# Changing an antibody Fv against thioredoxin

The target is bacterial thioredoxin.

Target sequence: MTDTQQIITLNQDNFDSTISQGVTLVDFYADWCGPCRMLTPVLEEIVKVMAGKLRVGKVDIDANQKIAGTFSVTSVPTMILFKDGKEVNRLVGLRDLDGLKQFVSTVI

Starting Fv, numbered sequentially along each chain: VH: EVQLVESGGGLVQPGGSLRLSCAASGFTLSYNEIHWVRQAPGKGLEWVARINLYDGSTRYADSVKGRFTISADTSKNTAYLQMNSLRAEDTAVYYCSRWLLDINIGLDVWGQGTLVTVSS VL: DIQMTQSPSSLSASVGDRVTITCRASQDIKRALAWYQQKPGKAPKLLIYSASSLQSGVPSRFSGSRSGTDFTLTISSLQPEDFATYYCQQYYSSPLTFGQGTKVEIK

Folding the sequences together gives this model.
């Protein structure tokens, strides 16, 4: 199994299986969201730094309204941390790398 | 308490200049956007300009592009709108407003407005 | 530019009435729509963002919805303090644009 150093694009087909085991950070975003674009390089870095300990996925809330609704995502960006398929924490709004490291360290 | 306070409005003749200030208190300008929105007497709201304090980028409405310049001085926690080549149609109450960059929710804090009157 | 067409331009209603204001975008803006309330002599106040999300401190009688490019602000039971002008605003793309406003008057 290859360790991915890429953010996984999540949709209805792969969301449940992706979050089902281990620790997964999921970024809920929209194309019209400026702060979401600013978050992308931070997520790309956390993927590298936490390789093997953390999977990182992203969900377009406009293309995946059911998933966004299930988790009551009302603003973007919203990052949800899953452990073994269950939400264990969430963080609303743009963060820098140190802030995001601190957030994920609550579980890892 | 989070506040924005505009100042610098007044009466100016066509072709003249004014500089508006937007002083922030209760939060720092860093990691925010500051927007200017104007309202002509008896009319609706018109977006004018914004500055993104995270990356320094600016955007302007076509009606003001080339005449107005938005800037900020983070050491004074203040944003500015330099208005040059003023026209009668620029007459309005000018509001500054905050857009939180950590949450993409629009303009959540507004100042009280400052009146700019352009007449000969 | 994205044009926001708001209707009606004004309405009169009684305390307790259900009030509905609509806003139509000239193109798809997804959920990038906000609603503002403005009372005479005051700055606008954010009510709703992302089409349907209630801003903190805003009474639950306010709600927003979206159907395609049609957006609706609803006040479920009008109160005396709701006498104001309401604006929709798209933030899907620059320039940001507002609807022309809807004045709500108490009968």
């Amino acid at each position: 199994m290859t360790d991915t150093q890429q953010i996984i694009t999540l949709n209805q087909d792969n969301f449940d299986s992706t979050i089902s085991q281990g620790v997964t950070l999921v970024d809920f975003y929209a194309d019209w969201c400026g702060p979401c674009r600013m978050l992308t390089p931070v997520l790309e870095e956390i993927v590298k730094v936490m390789a093997g300990k953390l999977r990182v996925g992203k969900v377009d809330i406009d293309a995946n309204q059911k998933i966004a609704g299930t988790f009551s995502v009302t603003s973007v960006p919203t990052m949800i941390l899953f452990k073994d398929g269950k939400e264990v924490n969430r963080l609303v709004g743009l963060r820098d790398l140190d802030g995001l490291k601190q957030f994920v360290s609550t579980v890892i | 308490e989070v506040q924005l306070v505009e100042s610098g409005g007044g009466l100016v003749q066509p072709g003249g200049s004014l500089r508006l200030s937007c002083a922030a208190s209760g939060f720092t300008l860093s990691y925010n956007e500051i927007h200017w929105v104007r309202q002509a007497p008896g009319k609706g709201l018109e977006w004018v300009a914004r500055i993104n304090l995270y990356d320094g980028s600016t955007r302007y409405a076509d009606s003001v592009k080339g005449r107005f310049t938005i800037s900020a001085d983070t050491s004074k926690n203040t944003a500015y709108l330099q208005m040059n080549s003023l026209r009668a149609e620029d007459t309005a109450v000018y509001y500054c407003s905050r857009w939180l960059l950590d949450i993409n929710i629009g303009l959540d804090v507004w100042g009280q407005g400052t009146l700019v009157t352009v007449s000969s | 530019d994205i044009q926001m067409t708001q209707s009606p331009s004004s309405l009169s209603a009684s305390v307790g009435d259900r009030v509905t204001i609509t806003c139509r975008a000239s193109q798809d803006i997804k959920r990038a729509l906000a609603w503002y309330q403005q009372k005479p002599g005051k700055a606008p106040k954010l009510l709703i963002y992302s089409a349907s999300s209630l801003q903190s401190g805003v009474p639950s009688r306010f709600s927003g919805s979206r159907s395609g490019t049609d957006f609706t602000l609803t006040i479920s039971s009008l109160q005396p303090e709701d006498f104001a002008t309401y604006y929709c605003q798209q933030y899907y793309s620059s320039p940001l644009t507002f609807g022309q406003g809807t004045k709500v008057e108490i009968k």

None of these antibodies was made or assayed, so all structures and binding effects are computed predictions.

## Heavy-chain N104F

What heavy-chain N104F produced was weaker predicted binding than the starting design, the initial baseline. In CDR-H3, Asn104 had rested against the target's Cys33 and Pro35 and made a backbone hydrogen bond with Val76. The mutant could not be docked reliably, so perhaps the larger ring did not fit these surroundings.

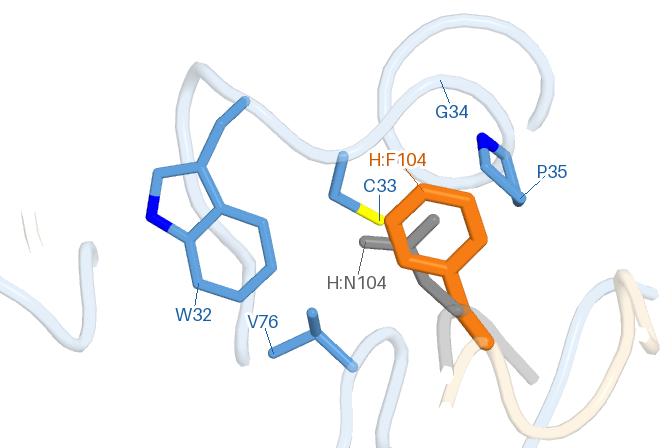
Heavy-chain N104F near the target's Cys33, Pro35 and Val76, with the old side chain gray, the new one orange and target residues blue. These views use one predicted model apiece and draw its polar contacts as dashes; the text follows the consensus of the predictions, so the two can differ.

## Light-chain R31W

Carrying light-chain R31W, the modelled complex appeared far less stable than the baseline. Arg31, in CDR-L1, had only grazed the target's Trp32, Ile61 and Asp62, and the mutant found no convincing pose. A bulky indole is probably a poor substitute for a flexible cation beside an aspartate.

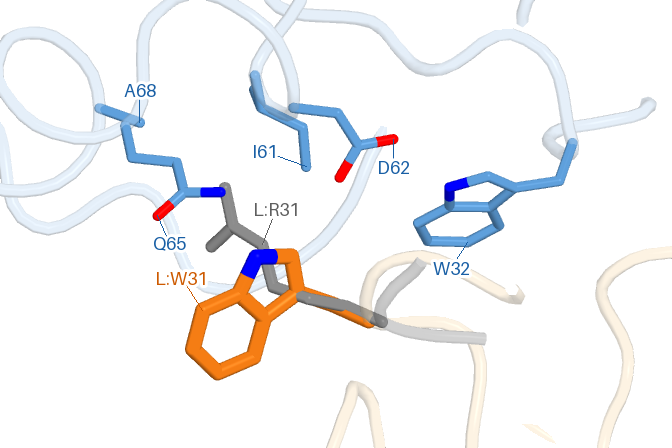
Light-chain R31W, laid onto the earlier pose, near the target's Trp32, Ile61 and Asp62.

## Heavy-chain N52I

The heavy-chain N52I mutant was predicted to lose much of its affinity. Asn52, in CDR-H2, had merely brushed the target's Met38, and with isoleucine there the binding mode became uncertain. So faint a contact does not explain the loss, though the amide may have supported its own loop.

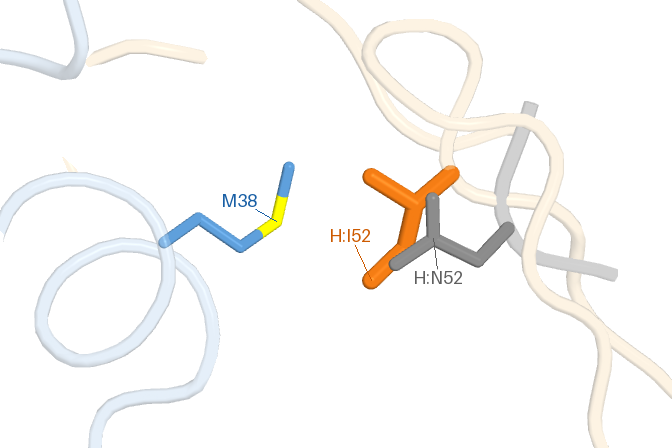
Heavy-chain N52I beside the target's Met38.

## Heavy-chain L101W

Heavy-chain L101W came out of the modelling as probably a better binder and became the baseline. Leu101, in CDR-H3, had covered the target's Pro35 and Met38, and tryptophan extended that footprint to Gly34 and Leu94. The broad ring plausibly suited this nonpolar patch. Heavy-chain Tyr54 also reached Leu94, while heavy-chain Asp102 stopped packing there and Asn104 left Cys33 and Pro35.

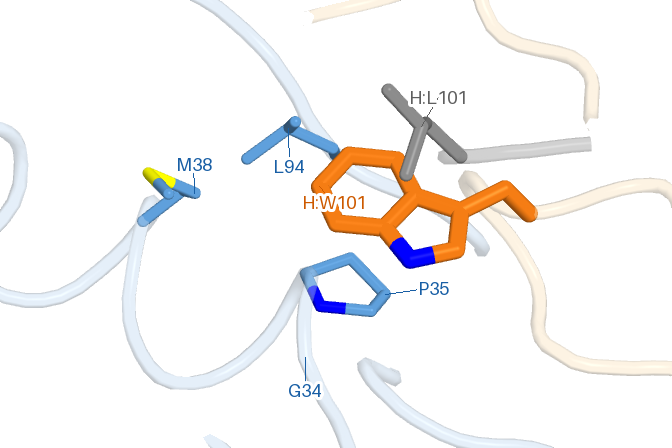
Heavy-chain L101W with the target's Gly34, Pro35, Met38 and Leu94.

## Heavy-chain N104F on the L101W background

Here heavy-chain N104F produced much weaker predicted binding. In this baseline Asn104 leaned on the target's Trp32, and phenylalanine again left the complex without a dependable pose. Enlarging residue 101 had apparently not been enough to accommodate the ring.

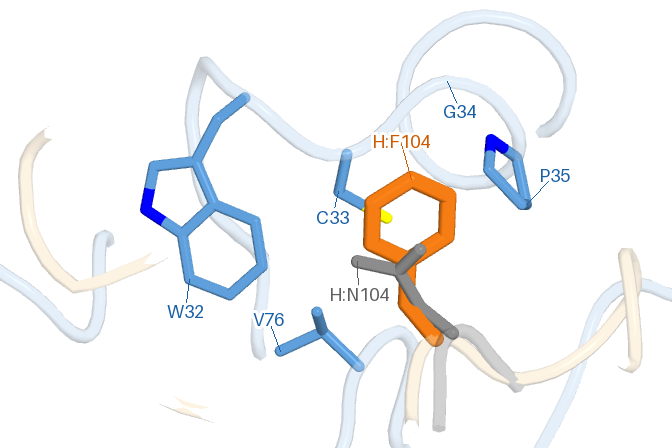
Heavy-chain N104F near the target's Trp32, Cys33 and Val76.

## Heavy-chain N104F/light-chain R31N

With heavy-chain N104F/light-chain R31N, the predicted complex appeared less stable than the baseline. Phe104 did settle, keeping the target's Trp32 and adding Cys33, Pro35 and the backbone bond to Val76. However, Arg31 in this baseline had formed a salt bridge with the target's Asp62, packed against Ile61 and hydrogen-bonded to its backbone, whereas Asn31 only skimmed Asp62 and Gln65. The target's Leu94 also traded heavy-chain Trp101 for Asp102. Those losses may have outweighed the new packing.

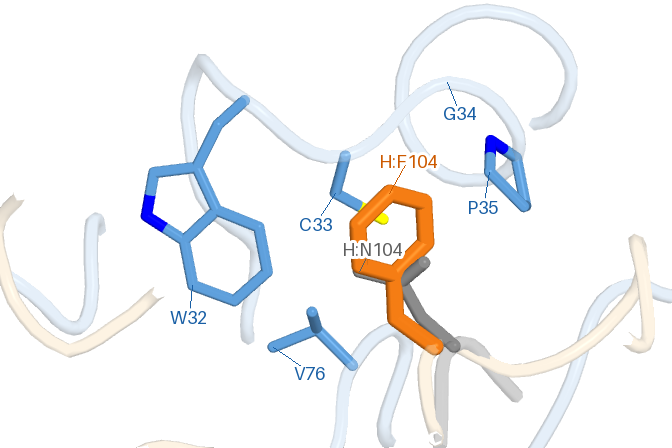
Heavy-chain N104F in the double mutant, with the target's Trp32, Cys33, Pro35 and Val76.

## Light-chain Y91N

The light-chain Y91N mutant was expected to lose affinity. Tyr91, in CDR-L3, had pressed against the target's Trp32, which the shorter asparagine hardly reached. Heavy-chain Asn104 regained the target's Cys33 and light-chain Ser53 bonded to the Thr74 backbone, but this seemingly did not repay the lost aromatic contact.

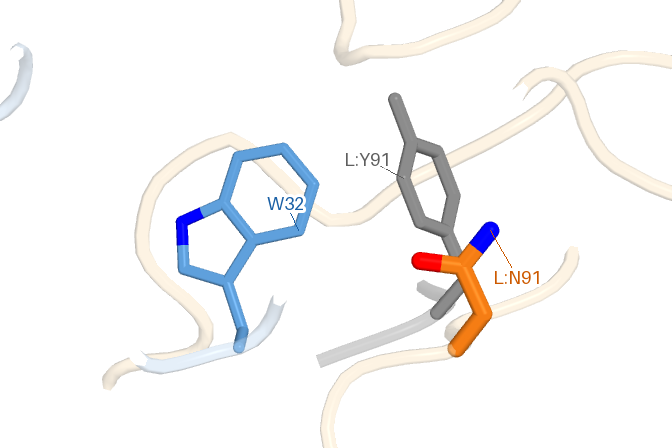
Light-chain Y91N beside the target's Trp32.

## Heavy-chain N104F/light-chain Y91N

Heavy-chain N104F/light-chain Y91N was probably a better binder, by prediction, and became the baseline, with L101W retained. Asn91 made no lasting contact, while Phe104 lay against the target's Trp32 and Cys33 and formed the backbone bond with Val76. Each change had been unfavorable alone, which suggests that removing one ring near Trp32 made room for the other.

The surrounding contacts shifted too. Heavy-chain Ile103 packed against the target's Ser75, light-chain Tyr49 hydrogen-bonded to that serine, and light-chain Ser53 bonded to the Thr74 backbone. Meanwhile heavy-chain Trp101 released Gly34 and Pro35, and Tyr54 released Leu94.

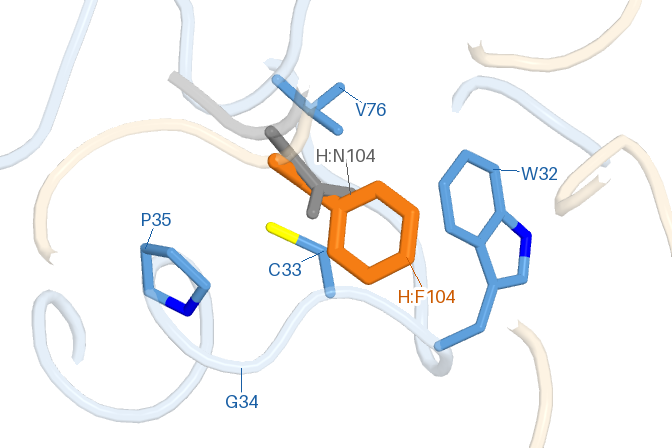
Heavy-chain N104F in the double mutant, with the target's Trp32, Cys33 and Val76.

## Heavy-chain I103W

Heavy-chain I103W produced a large drop in predicted binding. Ile103 had sat against the target's Ser75 and Val92, and the mutant had no trustworthy pose. Its CDR-H3 neighbors both made backbone bonds to the target, so there was probably little room for an indole.

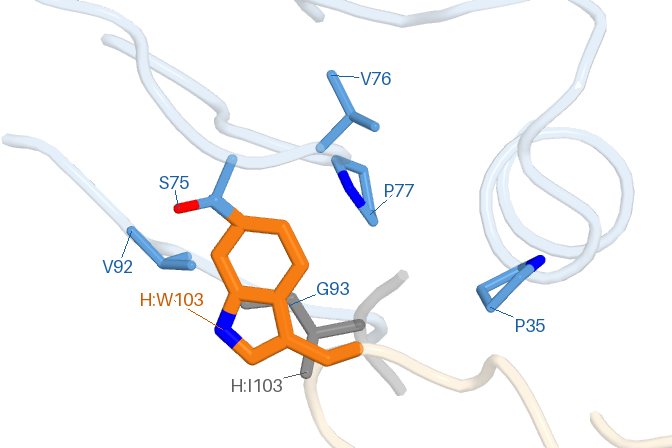
Heavy-chain I103W near the target's Ser75, Pro77 and Val92.

## Light-chain S50W

Carrying light-chain S50W, the computed complex looked less stable than the baseline. Ser50, in CDR-L2, had scarcely met the target's Trp32, whereas tryptophan spread over Trp32, Ile61, Thr74, Ser75 and Val76. Yet the light-chain Tyr49 and Ser53 hydrogen bonds disappeared, as did light-chain Lys30's contact with the target's Asp62. The added surface seems to have displaced more useful interactions.

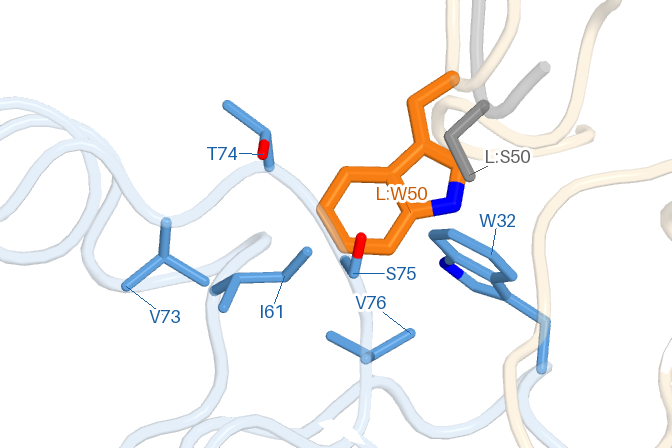
Light-chain S50W with the target's Trp32, Ile61 and Thr74 to Val76.

## Light-chain S50P

The light-chain S50P mutant was predicted to lose a great deal of affinity. Proline packed more fully than serine on the target's Trp32, heavy-chain Trp101 recovered Gly34 and Pro35, and heavy-chain Tyr54 recovered Leu94. But the target's Ser75 lost both heavy-chain Ile103 and light-chain Tyr49, and light-chain Arg31 left Trp32. Both replacements of Ser50 thus broke the Tyr49 hydrogen bond, hinting that serine helped preserve the local geometry.

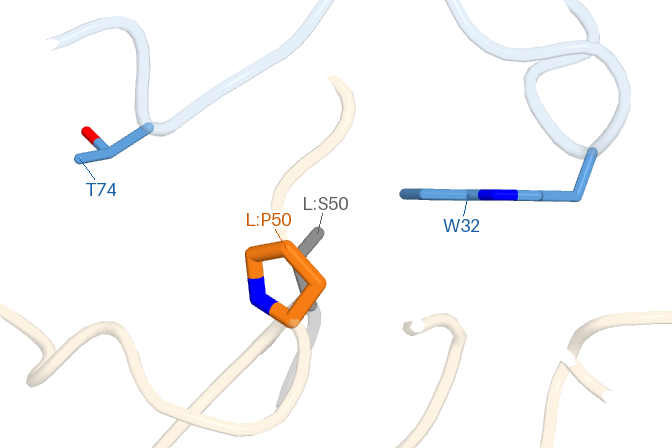
Light-chain S50P near the target's Trp32 and Thr74.

## Light-chain R31N

Light-chain R31N was modelled as a likely improvement in binding and was carried into the baseline. Arg31 by now packed on the target's Trp32 without its earlier salt bridge, and asparagine exchanged that contact for a hydrogen bond to Asp62. Unlike in the earlier double mutant, shortening this side chain probably sacrificed little.

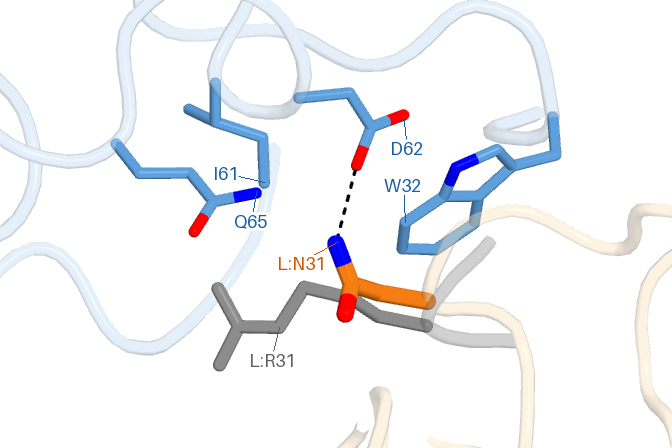
Light-chain R31N with the target's Trp32 and Asp62.

## Heavy-chain Y54D

What heavy-chain Y54D produced was far weaker predicted binding. Tyr54, in CDR-H2, had lain against the target's Met38, and the mutant could not be placed with confidence. Aromatic rings pair well with methionine, and a short carboxylate presumably offered nothing comparable.

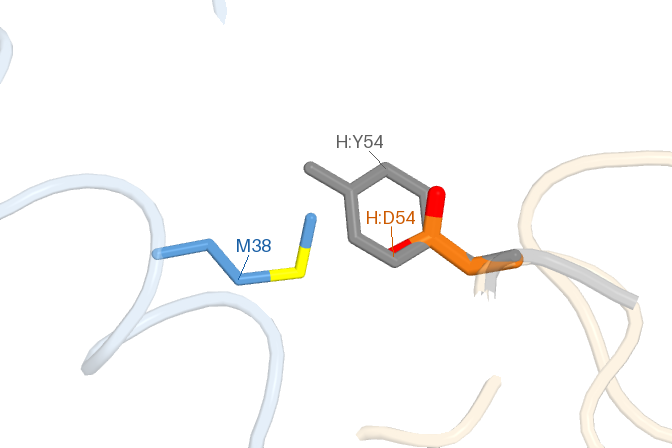
Heavy-chain Y54D, laid onto the earlier pose, beside the target's Met38.

## Heavy-chain F104L/light-chain Y49W

With heavy-chain F104L/light-chain Y49W, the modelled complex appeared much less stable, and no clear pose emerged. The changes removed the phenyl ring from the target's Trp32 and Cys33, and the framework tyrosine that had hydrogen-bonded to Ser75. Either could have been responsible.

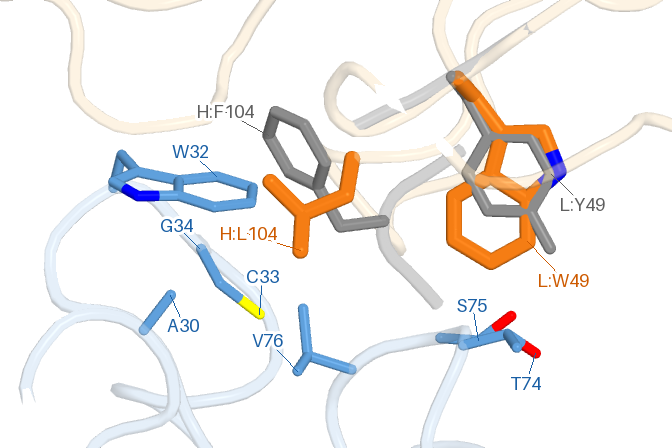
Heavy-chain F104L/light-chain Y49W, laid onto the earlier pose, near the target's Trp32, Cys33 and Ser75.

## Heavy-chain I103K/F104L

The heavy-chain I103K/F104L mutant was expected to suffer a large loss of affinity, and its pose was unresolved. Lysine introduced a charge where isoleucine had met the target's Ser75 and Val92, and leucine again replaced the ring against Trp32 and Cys33. F104L was never tried alone, so its share remained unknown.

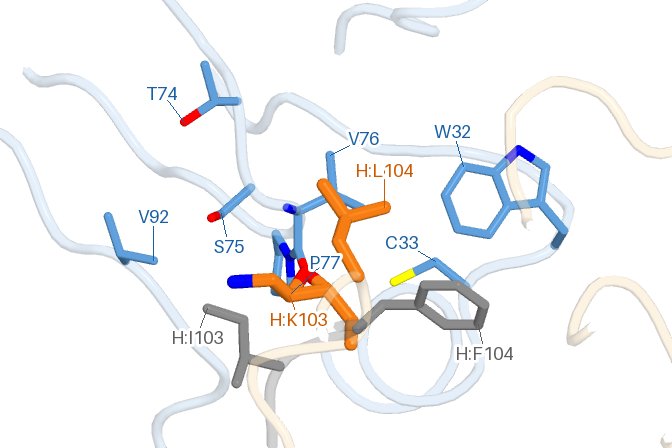
Heavy-chain I103K/F104L near the target's Trp32, Cys33, Ser75 and Val92.

## Light-chain Y92R

Light-chain Y92R was, by prediction, probably a much worse binder. Tyr92, in CDR-L3, had packed against the target's Trp32, and the mutant yielded no reliable pose. Although arginine can stack on an indole, it apparently could not stand in for this ring.

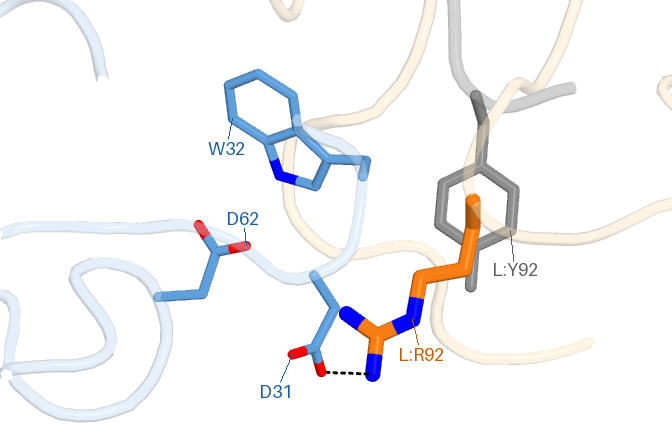
Light-chain Y92R near the target's Asp31, Trp32 and Asp62.

## Light-chain Y92Q

Light-chain Y92Q produced far weaker predicted binding. Glutamine removed the same aromatic contact with the target's Trp32, again leaving the pose uncertain. Since a neutral replacement also fared badly, the missing ring was a likelier cause than arginine's charge.

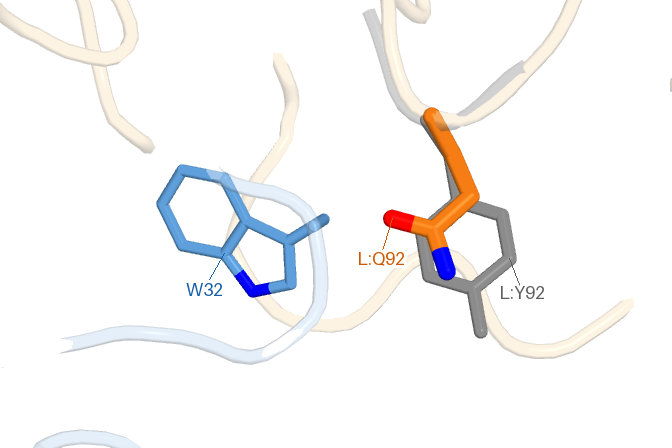
Light-chain Y92Q, laid onto the earlier pose, beside the target's Trp32.

## The resulting design

The best design combined heavy-chain L101W/N104F with light-chain R31N/Y91N. It was predicted to bind far better than the start, with moderate confidence in the modelled interface.

Final sequence: VH: EVQLVESGGGLVQPGGSLRLSCAASGFTLSYNEIHWVRQAPGKGLEWVARINLYDGSTRYADSVKGRFTISADTSKNTAYLQMNSLRAEDTAVYYCSRWLWDIFIGLDVWGQGTLVTVSS VL: DIQMTQSPSSLSASVGDRVTITCRASQDIKNALAWYQQKPGKAPKLLIYSASSLQSGVPSRFSGSRSGTDFTLTISSLQPEDFATYYCQQNYSSPLTFGQGTKVEIK

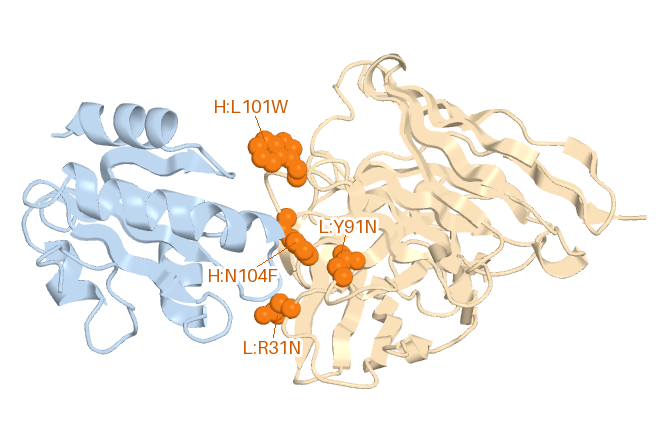
The whole final complex, with the target pale blue, the binder pale orange and the changed side chains as orange spheres.

## What thioredoxin wants from a binder

The predictions favored aromatic cover for the target's Trp32, from light-chain Tyr92 and heavy-chain Phe104, the latter helping only when paired with the smaller Asn91 in the light chain. The target's Met38 likewise suited rings, heavy-chain Tyr54 and Trp101, with the tryptophan also reaching Leu94. Compact, nonpolar heavy-chain Ile103 fitted against Ser75 and Val92, between the backbone bonds from Asp102 to the target's Leu94 and from Phe104 to its Val76.

Around that core, the models favored polar light-chain partners: Asn31 for the target's Asp62 once the arginine salt bridge was gone, Tyr49 for Ser75, and Ser53 for the Thr74 backbone. They disfavored tryptophan at light-chain 31 or 50 and heavy-chain 103, proline at light-chain 50, isoleucine at heavy-chain 52, and polar or charged replacements for heavy-chain Tyr54 and light-chain Tyr92.